# Nanobody mutations against an ABM domain-containing protein

The target was an ABM domain-containing protein from the PVC group, possibly a single domain of it.

Target sequence: MIEIKTIAEFRVKGDQTEAFRSMLAGALVETRSFEGYKGVDIFEDQEKSVFYELSNWGSHSDYDRYLAWRTEQGIGDLLGPMLGGGFPEGFGVRKFEKADI

Starting nanobody, numbered sequentially along the chain: QVQLVESGGGLVQPGGSLRLSCAASGFTIFSNGVGWFRQDPGKEREFVAALNVLLRHTAYADSVKGRFTISRDNAKNTLYLQMNNPKPEDTAVYYCARSSYLGAKLREEDVDYWGQGTQVTVSS

Computed backbone of the complex, before any changes:
């Protein structure tokens, strides 16, 4: 099992950033309890209205199970109105394997 | 090591059908953006279809929408392109592609692994 970092990007509509912050804070409660979760930091580019979620997971399968669960719970319907271009157009994520340094 | 091996190419008549396969190893199709591109000699590669299983999203080039279907078999870790009602314009080398970017689009610049390609020729 290789620990991973994910960098998720959310391109949020300018008038939706406060709603998005509230939704994300609530959603992270469940994220922190999910099997394989190792940590999360949130960063914001306020001028571009983009949020970056940097999270650590115990494995690729841990994160994939989490993302699949979010998709099944309807995260796309929740995010769509808040994202420029809707969902999944306003969303993307890259996964990186932890280097042993 | 990541490998993508295409198969199933060949000669097909207009109005017929052909199914391309892409056997993947070194990663899972389930957890990556995957898709198909095609290329005529002397031209840039052209997007055909993309699949993102985790986001339950598929995308197609306008030129193939309604005729081609992308799908996968998780147990075999294999991606498919079902080509129905092919036209002479669909003649090309078809490439399987993988990207570690999970999003709505599979752009050529985000592709980090390519297969070697399989020739499809649609007879006139």
């Amino acid at each position: 099992m290789i620990e991973i970092k994910t960098i998720a990007e959310f391109r949020v509509k300018g008038d939706q950033t406060e709603a998005f912050r509230s939704m994300l804070a609530g959603a992270l409660v469940e994220t922190r309890s999910f099997e394989g979760y190792k940590g999360v930091d949130i960063f914001e580019d306020q001028e571009k209205s983009v949020f970056y979620e940097l999270s650590n997971w115990g494995s690729h399968s841990d994160y994939d199970r989490y993302l699949a669960w979010r998709t099944e719970q309807g995260i796309g319907d929740l995010l769509g109105p808040m994202l420029g271009g809707g969902f999944p157009e306003g969303f993307g994520v890259r996964k990186f394997e932890k280097a042993d340094i | 090591q990541v490998q993508l091996v295409e198969s199933g190419g060949g000669l097909v008549q207009p109005g017929g059908s052909l199914r391309l396969s892409c056997a993947a190893s070194g990663f899972t199709i389930f957890s990556n953006g995957v898709g198909w591109f095609r290329q005529d000699p002397g031209k840039e590669r052209e997007f055909v279809a993309a699949l993102n299983v985790l986001l339950r999203h598929t995308a197609y080039a306008d030129s193939v929408k309604g005729r081609f279907t992308i799908s996968r078999d998780n147990a075999k870790n294999t991606l498919y392109l079902q080509m129905n009602n092919p036209k002479p314009e669909d003649t090309a080398v078809y490439y399987c592609a993988r990207s570690s970017y999970l999003g709505a689009k599979l752009r050529e610049e985000d592709v980090d692994y390519w297969g070697q390609g399989t020739q499809v020729t649609v007879s006139s």

All structures and outcomes here were computed from models of the binding interface, not measured.

Round 1. With Tyr101→Arg + Gly103→Ala in the nanobody's CDR3, predicted binding was far weaker. Tyr101 had rested against target Gly92 and Arg94, while Gly103 grazed target Phe91 and Gly92. The variant could not be placed reliably. A positive charge beside the target's Arg94 may have been repelled, though the alanine could also have been responsible.

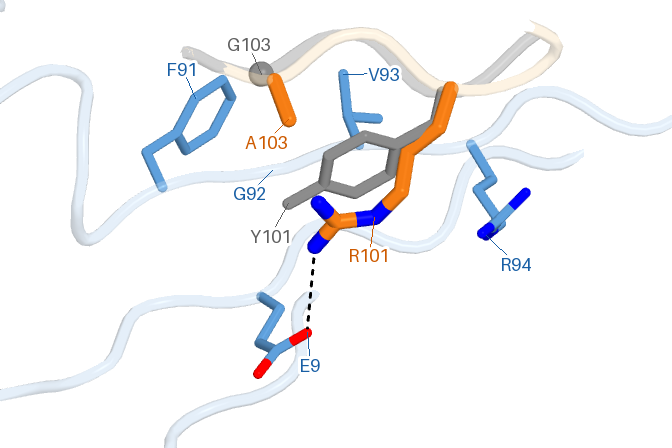
Tyr101→Arg + Gly103→Ala near target Glu9 and Phe91 to Arg94, with old side chains gray, new ones orange and target residues blue. Only one of the repeated predictions is pictured each time, with dashes for its possible hydrogen bonds; the text counts only contacts that most of the models share.

Round 2. Tyr101→Trp + Gly103→Ser was far inferior to the starting design by the score. No dependable binding position emerged. Tryptophan is aromatic and uncharged but bulkier than tyrosine, so it may have fitted poorly over target Gly92. Alternatively, the loop may have needed glycine's small size and flexibility at 103.

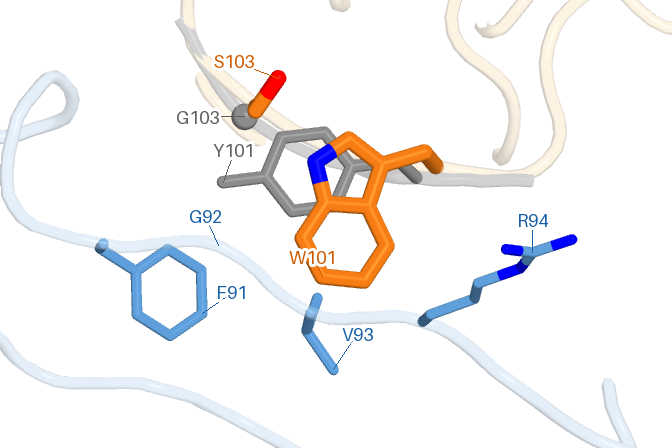
Tyr101→Trp + Gly103→Ser beside target Phe91, Gly92, Val93 and Arg94.

Round 3. The predicted effect of Phe30→Ile + Leu55→Ile + Tyr101→Ala was strongly negative. Phe30 in CDR1 had only brushed target Asp64, but Leu55 in CDR2 had nestled against the hydrophobic target residues Leu67 and Phe91. The variant's placement was uncertain. Isoleucine branches closer to the backbone than leucine, and alanine removed the ring at 101, so packing may have suffered in two loops.

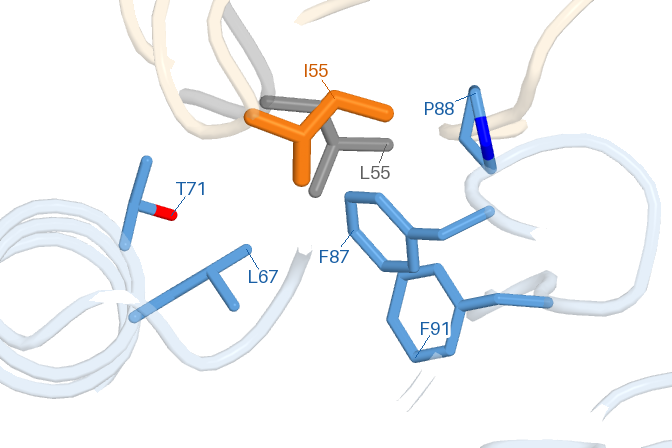
Leu55→Ile among target Leu67, Thr71, Phe87, Pro88 and Phe91.

Round 4. Ser100→Thr + Arg107→Leu, both in CDR3, made predicted binding stronger. Threonine, like serine, only skimmed target Val93, Arg94 and Lys95. Arg107 had held a positive charge near target Arg94, whereas leucine made no lasting target contact. Relief of that repulsion was the likeliest explanation, although neither mutation was tested alone. Both were carried forward in the best design so far.

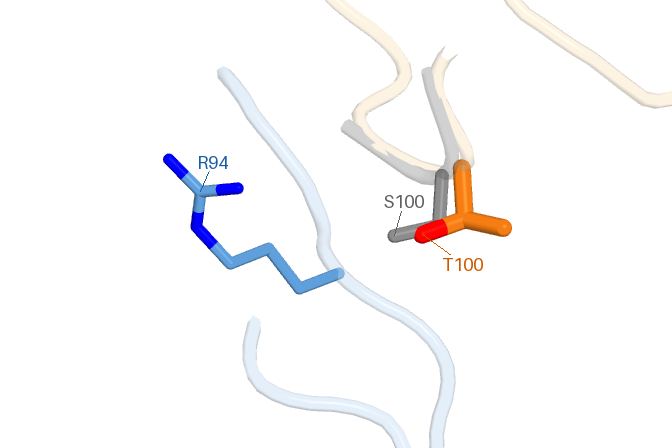
Ser100→Thr next to target Arg94.

Round 5. Ser31→Gln + His57→Tyr + Tyr101→Trp was expected to hurt badly. Ser31 in CDR1 had touched target Asp64 and formed a backbone hydrogen bond with target Lys95. His57 in CDR2 had leaned on target Pro88, and Tyr101 had covered target Gly92 to Arg94. All three replacements were larger, and crowding may explain why no convincing complex formed.

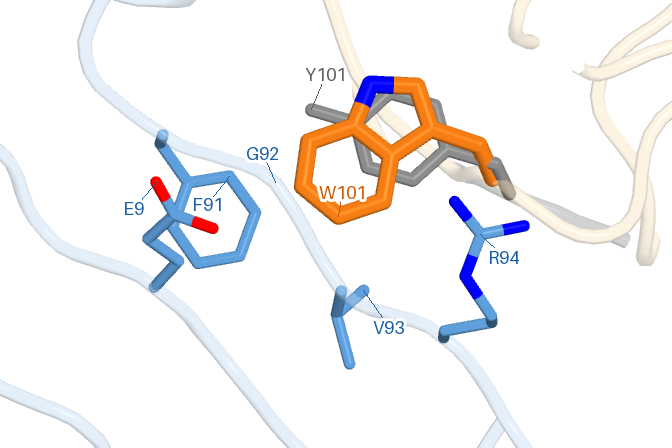
Tyr101→Trp with target Glu9 and Phe91 to Arg94.

Round 6. On its own, His57→Tyr was inferior to the best design so far by the score. Both rings sat against target Pro88, so the contacts did not explain the decline. The smaller histidine may simply have suited this spot on the target's loop.

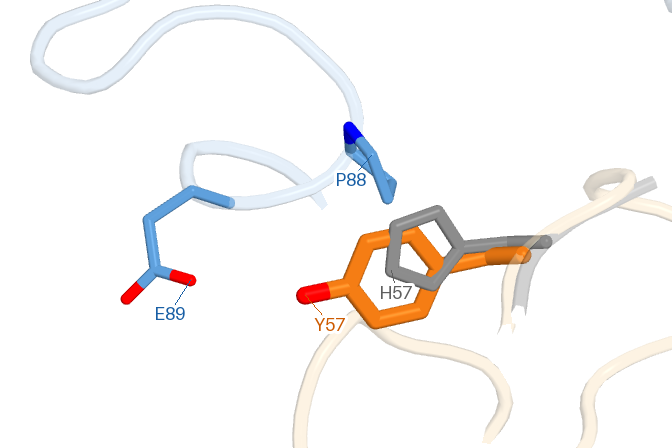
His57→Tyr alongside target Pro88 and Glu89.

Round 7. Predicted binding became much weaker with Leu55→Pro + Asp110→Gln. Leu55 had packed against target Leu67 and Phe91, and Asp110 in CDR3 had formed a salt bridge with target Arg94. The variant found no trustworthy position. Proline is short and constrains the backbone, while glutamine lacks a negative charge, so either could have undermined the interface.

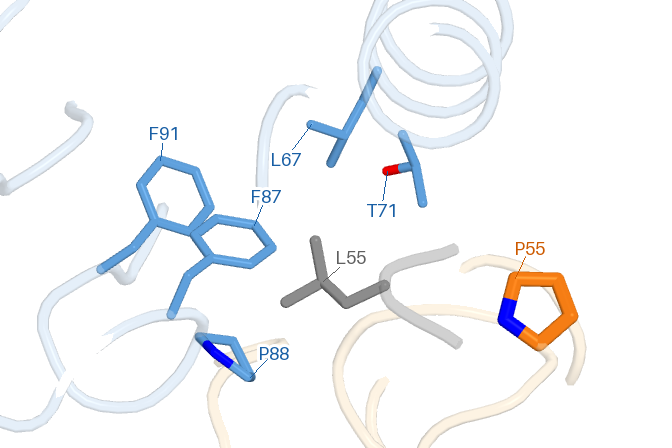
Leu55→Pro laid onto the earlier design's pose, near target Leu67, Thr71, Phe87, Pro88 and Phe91.

Round 8. Thr28→Asn in CDR1 had a positive predicted effect and was kept. Neither residue touched the target consistently, leaving the gain unexplained by contacts. An indirect influence on the loop's shape was possible.

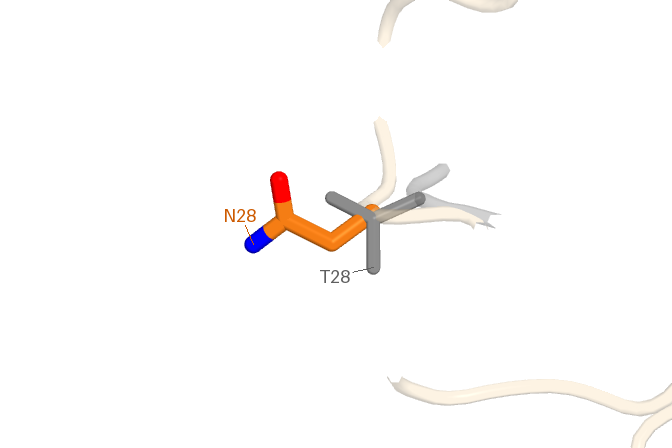
Thr28→Asn, with no target residue close enough to draw.

Round 9. By the score, Leu54→Tyr + His57→Asn + Leu102→His was far inferior. Leu54 in CDR2 had lain against Asp64, Leu67 and Ala68 on a target helix, with a backbone hydrogen bond to target Thr71. Leu102 in CDR3 had paired backbone to backbone with target Val93 and packed against it and target Lys95. His57 had met target Pro88. The variant's position was unresolved, perhaps because more polar rings fitted the two leucine sites poorly.

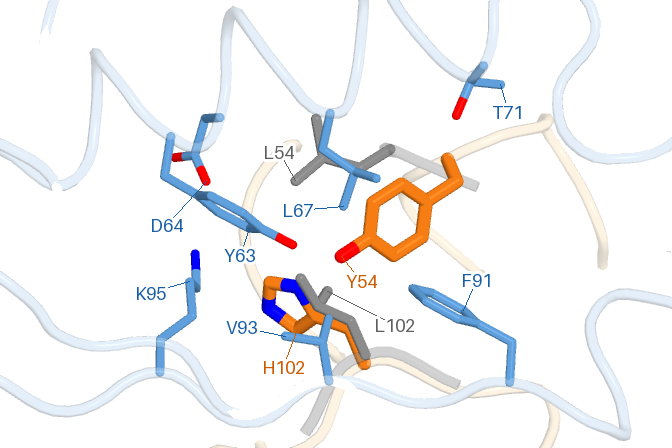
Leu54→Tyr + Leu102→His laid onto the earlier design's pose, with target residues including Asp64, Leu67, Thr71 and Val93.

Round 10. Leu54→Met + Leu55→Pro weakened predicted binding greatly. The interface rearranged: Met54 lay against target Thr71 and Phe87, giving up leucine's contacts with target Asp64, Leu67 and Ala68, and Pro55 had no stable partner. Nanobody Phe30 moved onto target Leu67 and Ala68, and nanobody Ser31 gained a hydrogen bond to target Lys95. These additions apparently could not replace the packing of the two leucines.

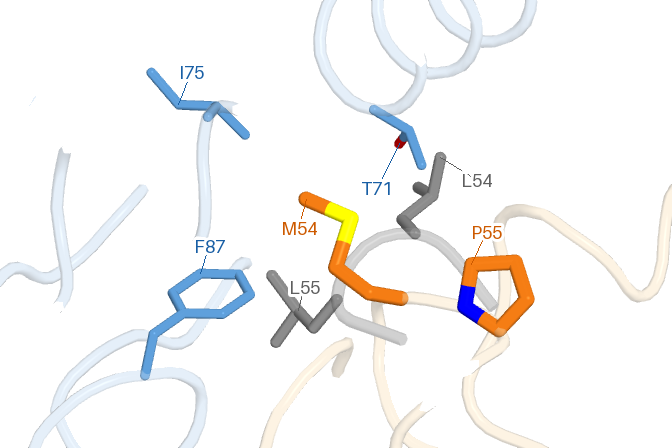
Leu54→Met + Leu55→Pro near target Thr71, Ile75 and Phe87, with the old binder laid onto the new pose.

Round 11. For Leu55→Asn + Tyr101→Leu + Ala104→Gly, the predicted effect was heavily negative. No reliable complex was obtained. The mutations put a polar group where Leu55 had met target Leu67 and Phe91, removed the ring over target Gly92 and Arg94, and deleted the CDR3 methyl group that had touched target Pro88 and Glu89. Any of these could have loosened the fit.

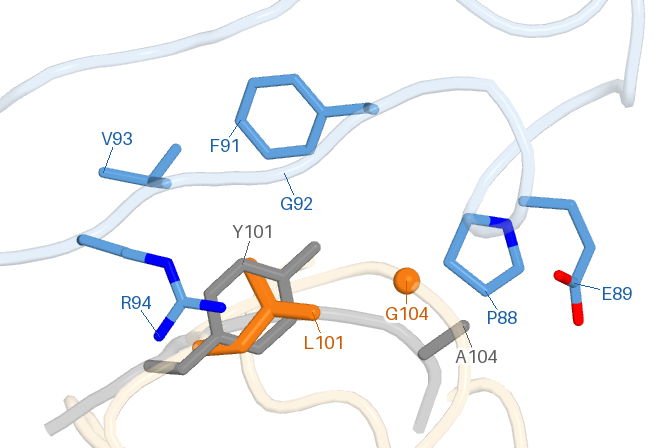
Tyr101→Leu + Ala104→Gly beside target Pro88, Glu89 and Phe91 to Arg94.

Round 12. Asp110→Gly alone was expected to hurt a great deal. The salt bridge to target Arg94 disappeared, and glycine offered no contact in its place. This pointed to the charge pair as a major support, though glycine might also have made CDR3 more mobile.

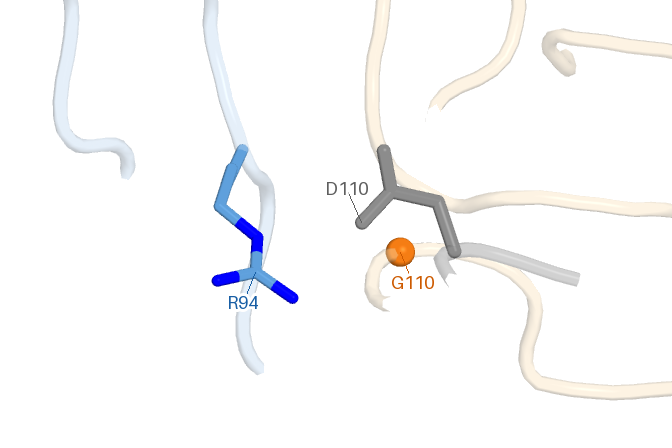
Asp110→Gly opposite target Arg94.

Round 13. Tyr101→Lys + Leu102→Lys gave far weaker predicted binding. The original pair had covered the target strand from Gly92 to Lys95, and the variant could not be positioned with any certainty. Two positive side chains near target Arg94 and Lys95 probably added repulsion while sacrificing hydrophobic packing.

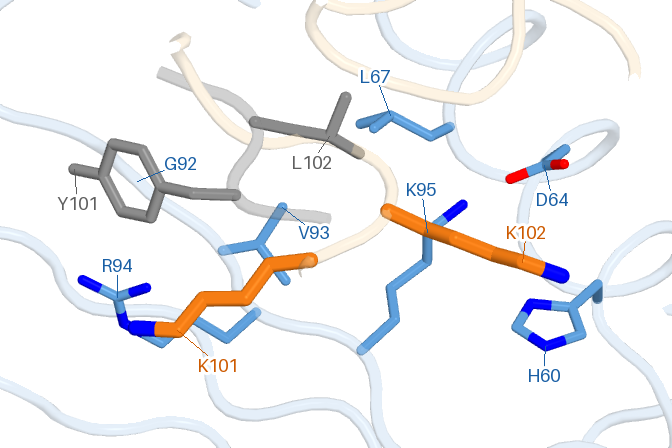
Tyr101→Lys + Leu102→Lys laid onto the earlier design's pose, with target residues including Gly92 to Lys95.

Round 14. Asn32→Tyr + Gly33→Leu + Asn52→Ala was superior by the score, and all three joined the best design so far. None of the old residues had held a target contact. Afterward, Tyr32 in CDR1 just reached target His60, while Leu33 in CDR1 and Ala52 in CDR2 still had none. Nanobody Leu55 traded target Leu67 for Pro88, and nanobody Ser31 lost its backbone hydrogen bond to target Lys95. The loops may have settled differently, but no single mutation could be credited.

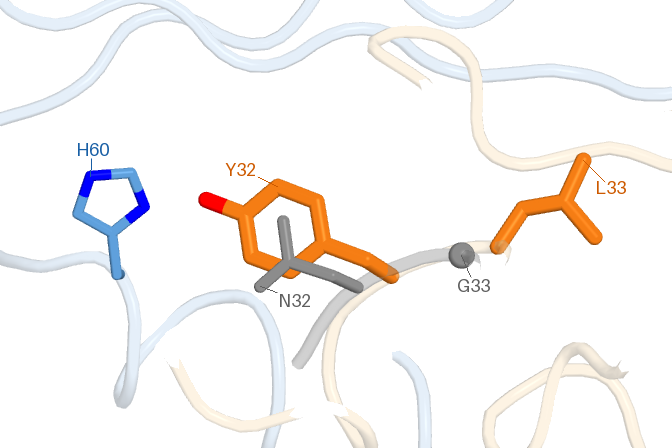
Asn32→Tyr + Gly33→Leu with target His60.

Round 15. Arg56→Leu + Leu102→Ser + Gly103→Leu had a large negative predicted effect. Arg56 in CDR2 had rested on target Thr71, Leu102 had gripped target Val93, and Gly103 had lain lightly by target Phe91 and Gly92. The modelled placement became unreliable. Serine could in principle keep the backbone hydrogen bond but offers little packing, and leucine at 103 may have crowded the target strand.

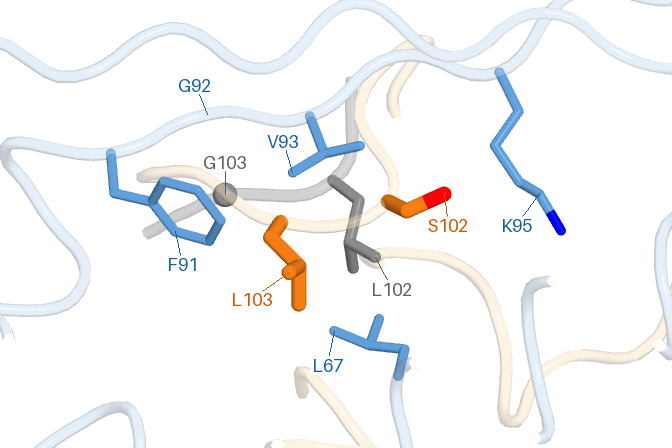
Leu102→Ser + Gly103→Leu near target Leu67, Phe91, Gly92, Val93 and Lys95.

Round 16. With Tyr101→Gly, predicted binding was much weaker. In the best design so far, the tyrosine hydrogen-bonded to target Arg11 as well as packing against target Gly92 and Arg94. Removing this one side chain left no credible binding position. That suggested an anchoring role for tyrosine, consistent with the poor showing of every variant that replaced it.

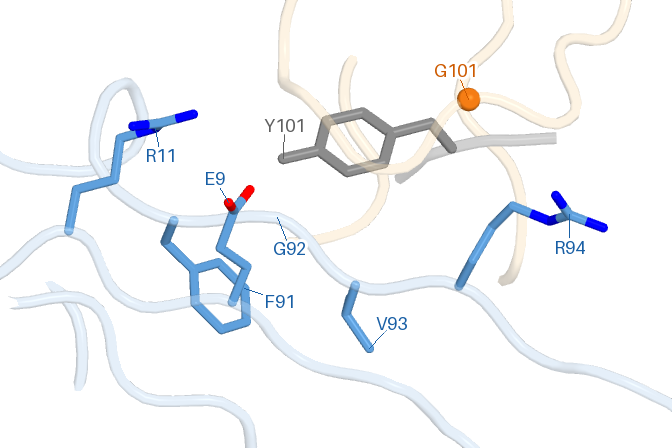
Tyr101→Gly with target Glu9, Arg11 and Phe91 to Arg94.

The best design overall came from round 14 and carried Thr28→Asn + Asn32→Tyr + Gly33→Leu + Asn52→Ala + Ser100→Thr + Arg107→Leu. Its predicted binding was far stronger than the starting nanobody's, and its interface was modelled with confidence.

Final nanobody: QVQLVESGGGLVQPGGSLRLSCAASGFNIFSYLVGWFRQDPGKEREFVAALAVLLRHTAYADSVKGRFTISRDNAKNTLYLQMNNPKPEDTAVYYCARSTYLGAKLLEEDVDYWGQGTQVTVSS

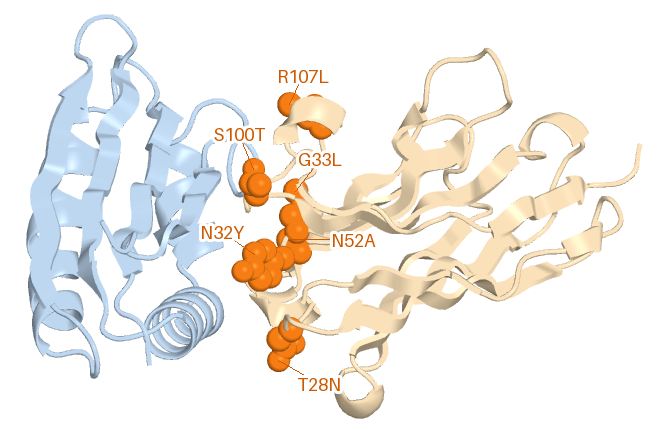
The whole final complex, with the target pale blue, the nanobody pale orange and side chains that differ from the start as orange spheres.

Against the target strand around Arg94, the predictions favored a CDR3 with shape and charge to match. Nanobody Tyr101 supplied a ring over target Gly92 and Arg94 and a hydrogen bond to target Arg11, and nanobody Asp110 supplied a negative partner for Arg94. Single mutations supported both most directly. In the final model, nanobody Thr100 also hydrogen-bonded to Arg94, while hydrophobic Leu102 paired with target Val93, followed by the small Gly103 and Ala104.

Elsewhere, the favored nanobody had leucine at 54 against the target helix, leucine at 55 against target Pro88 and Phe91, and histidine rather than tyrosine at 57. Its Ser31 hydrogen-bonded to target Asp64, and its Arg56 rested on target Thr71. Apart from position 57, these preferences came from combined mutations and were less certain.

The predictions argued against losing the nanobody's Tyr101 or Asp110 and, more tentatively, against positive charge near target Arg94, proline at nanobody position 55 or added bulk at 103. They favored keeping the main contacts intact and varying the residues around them.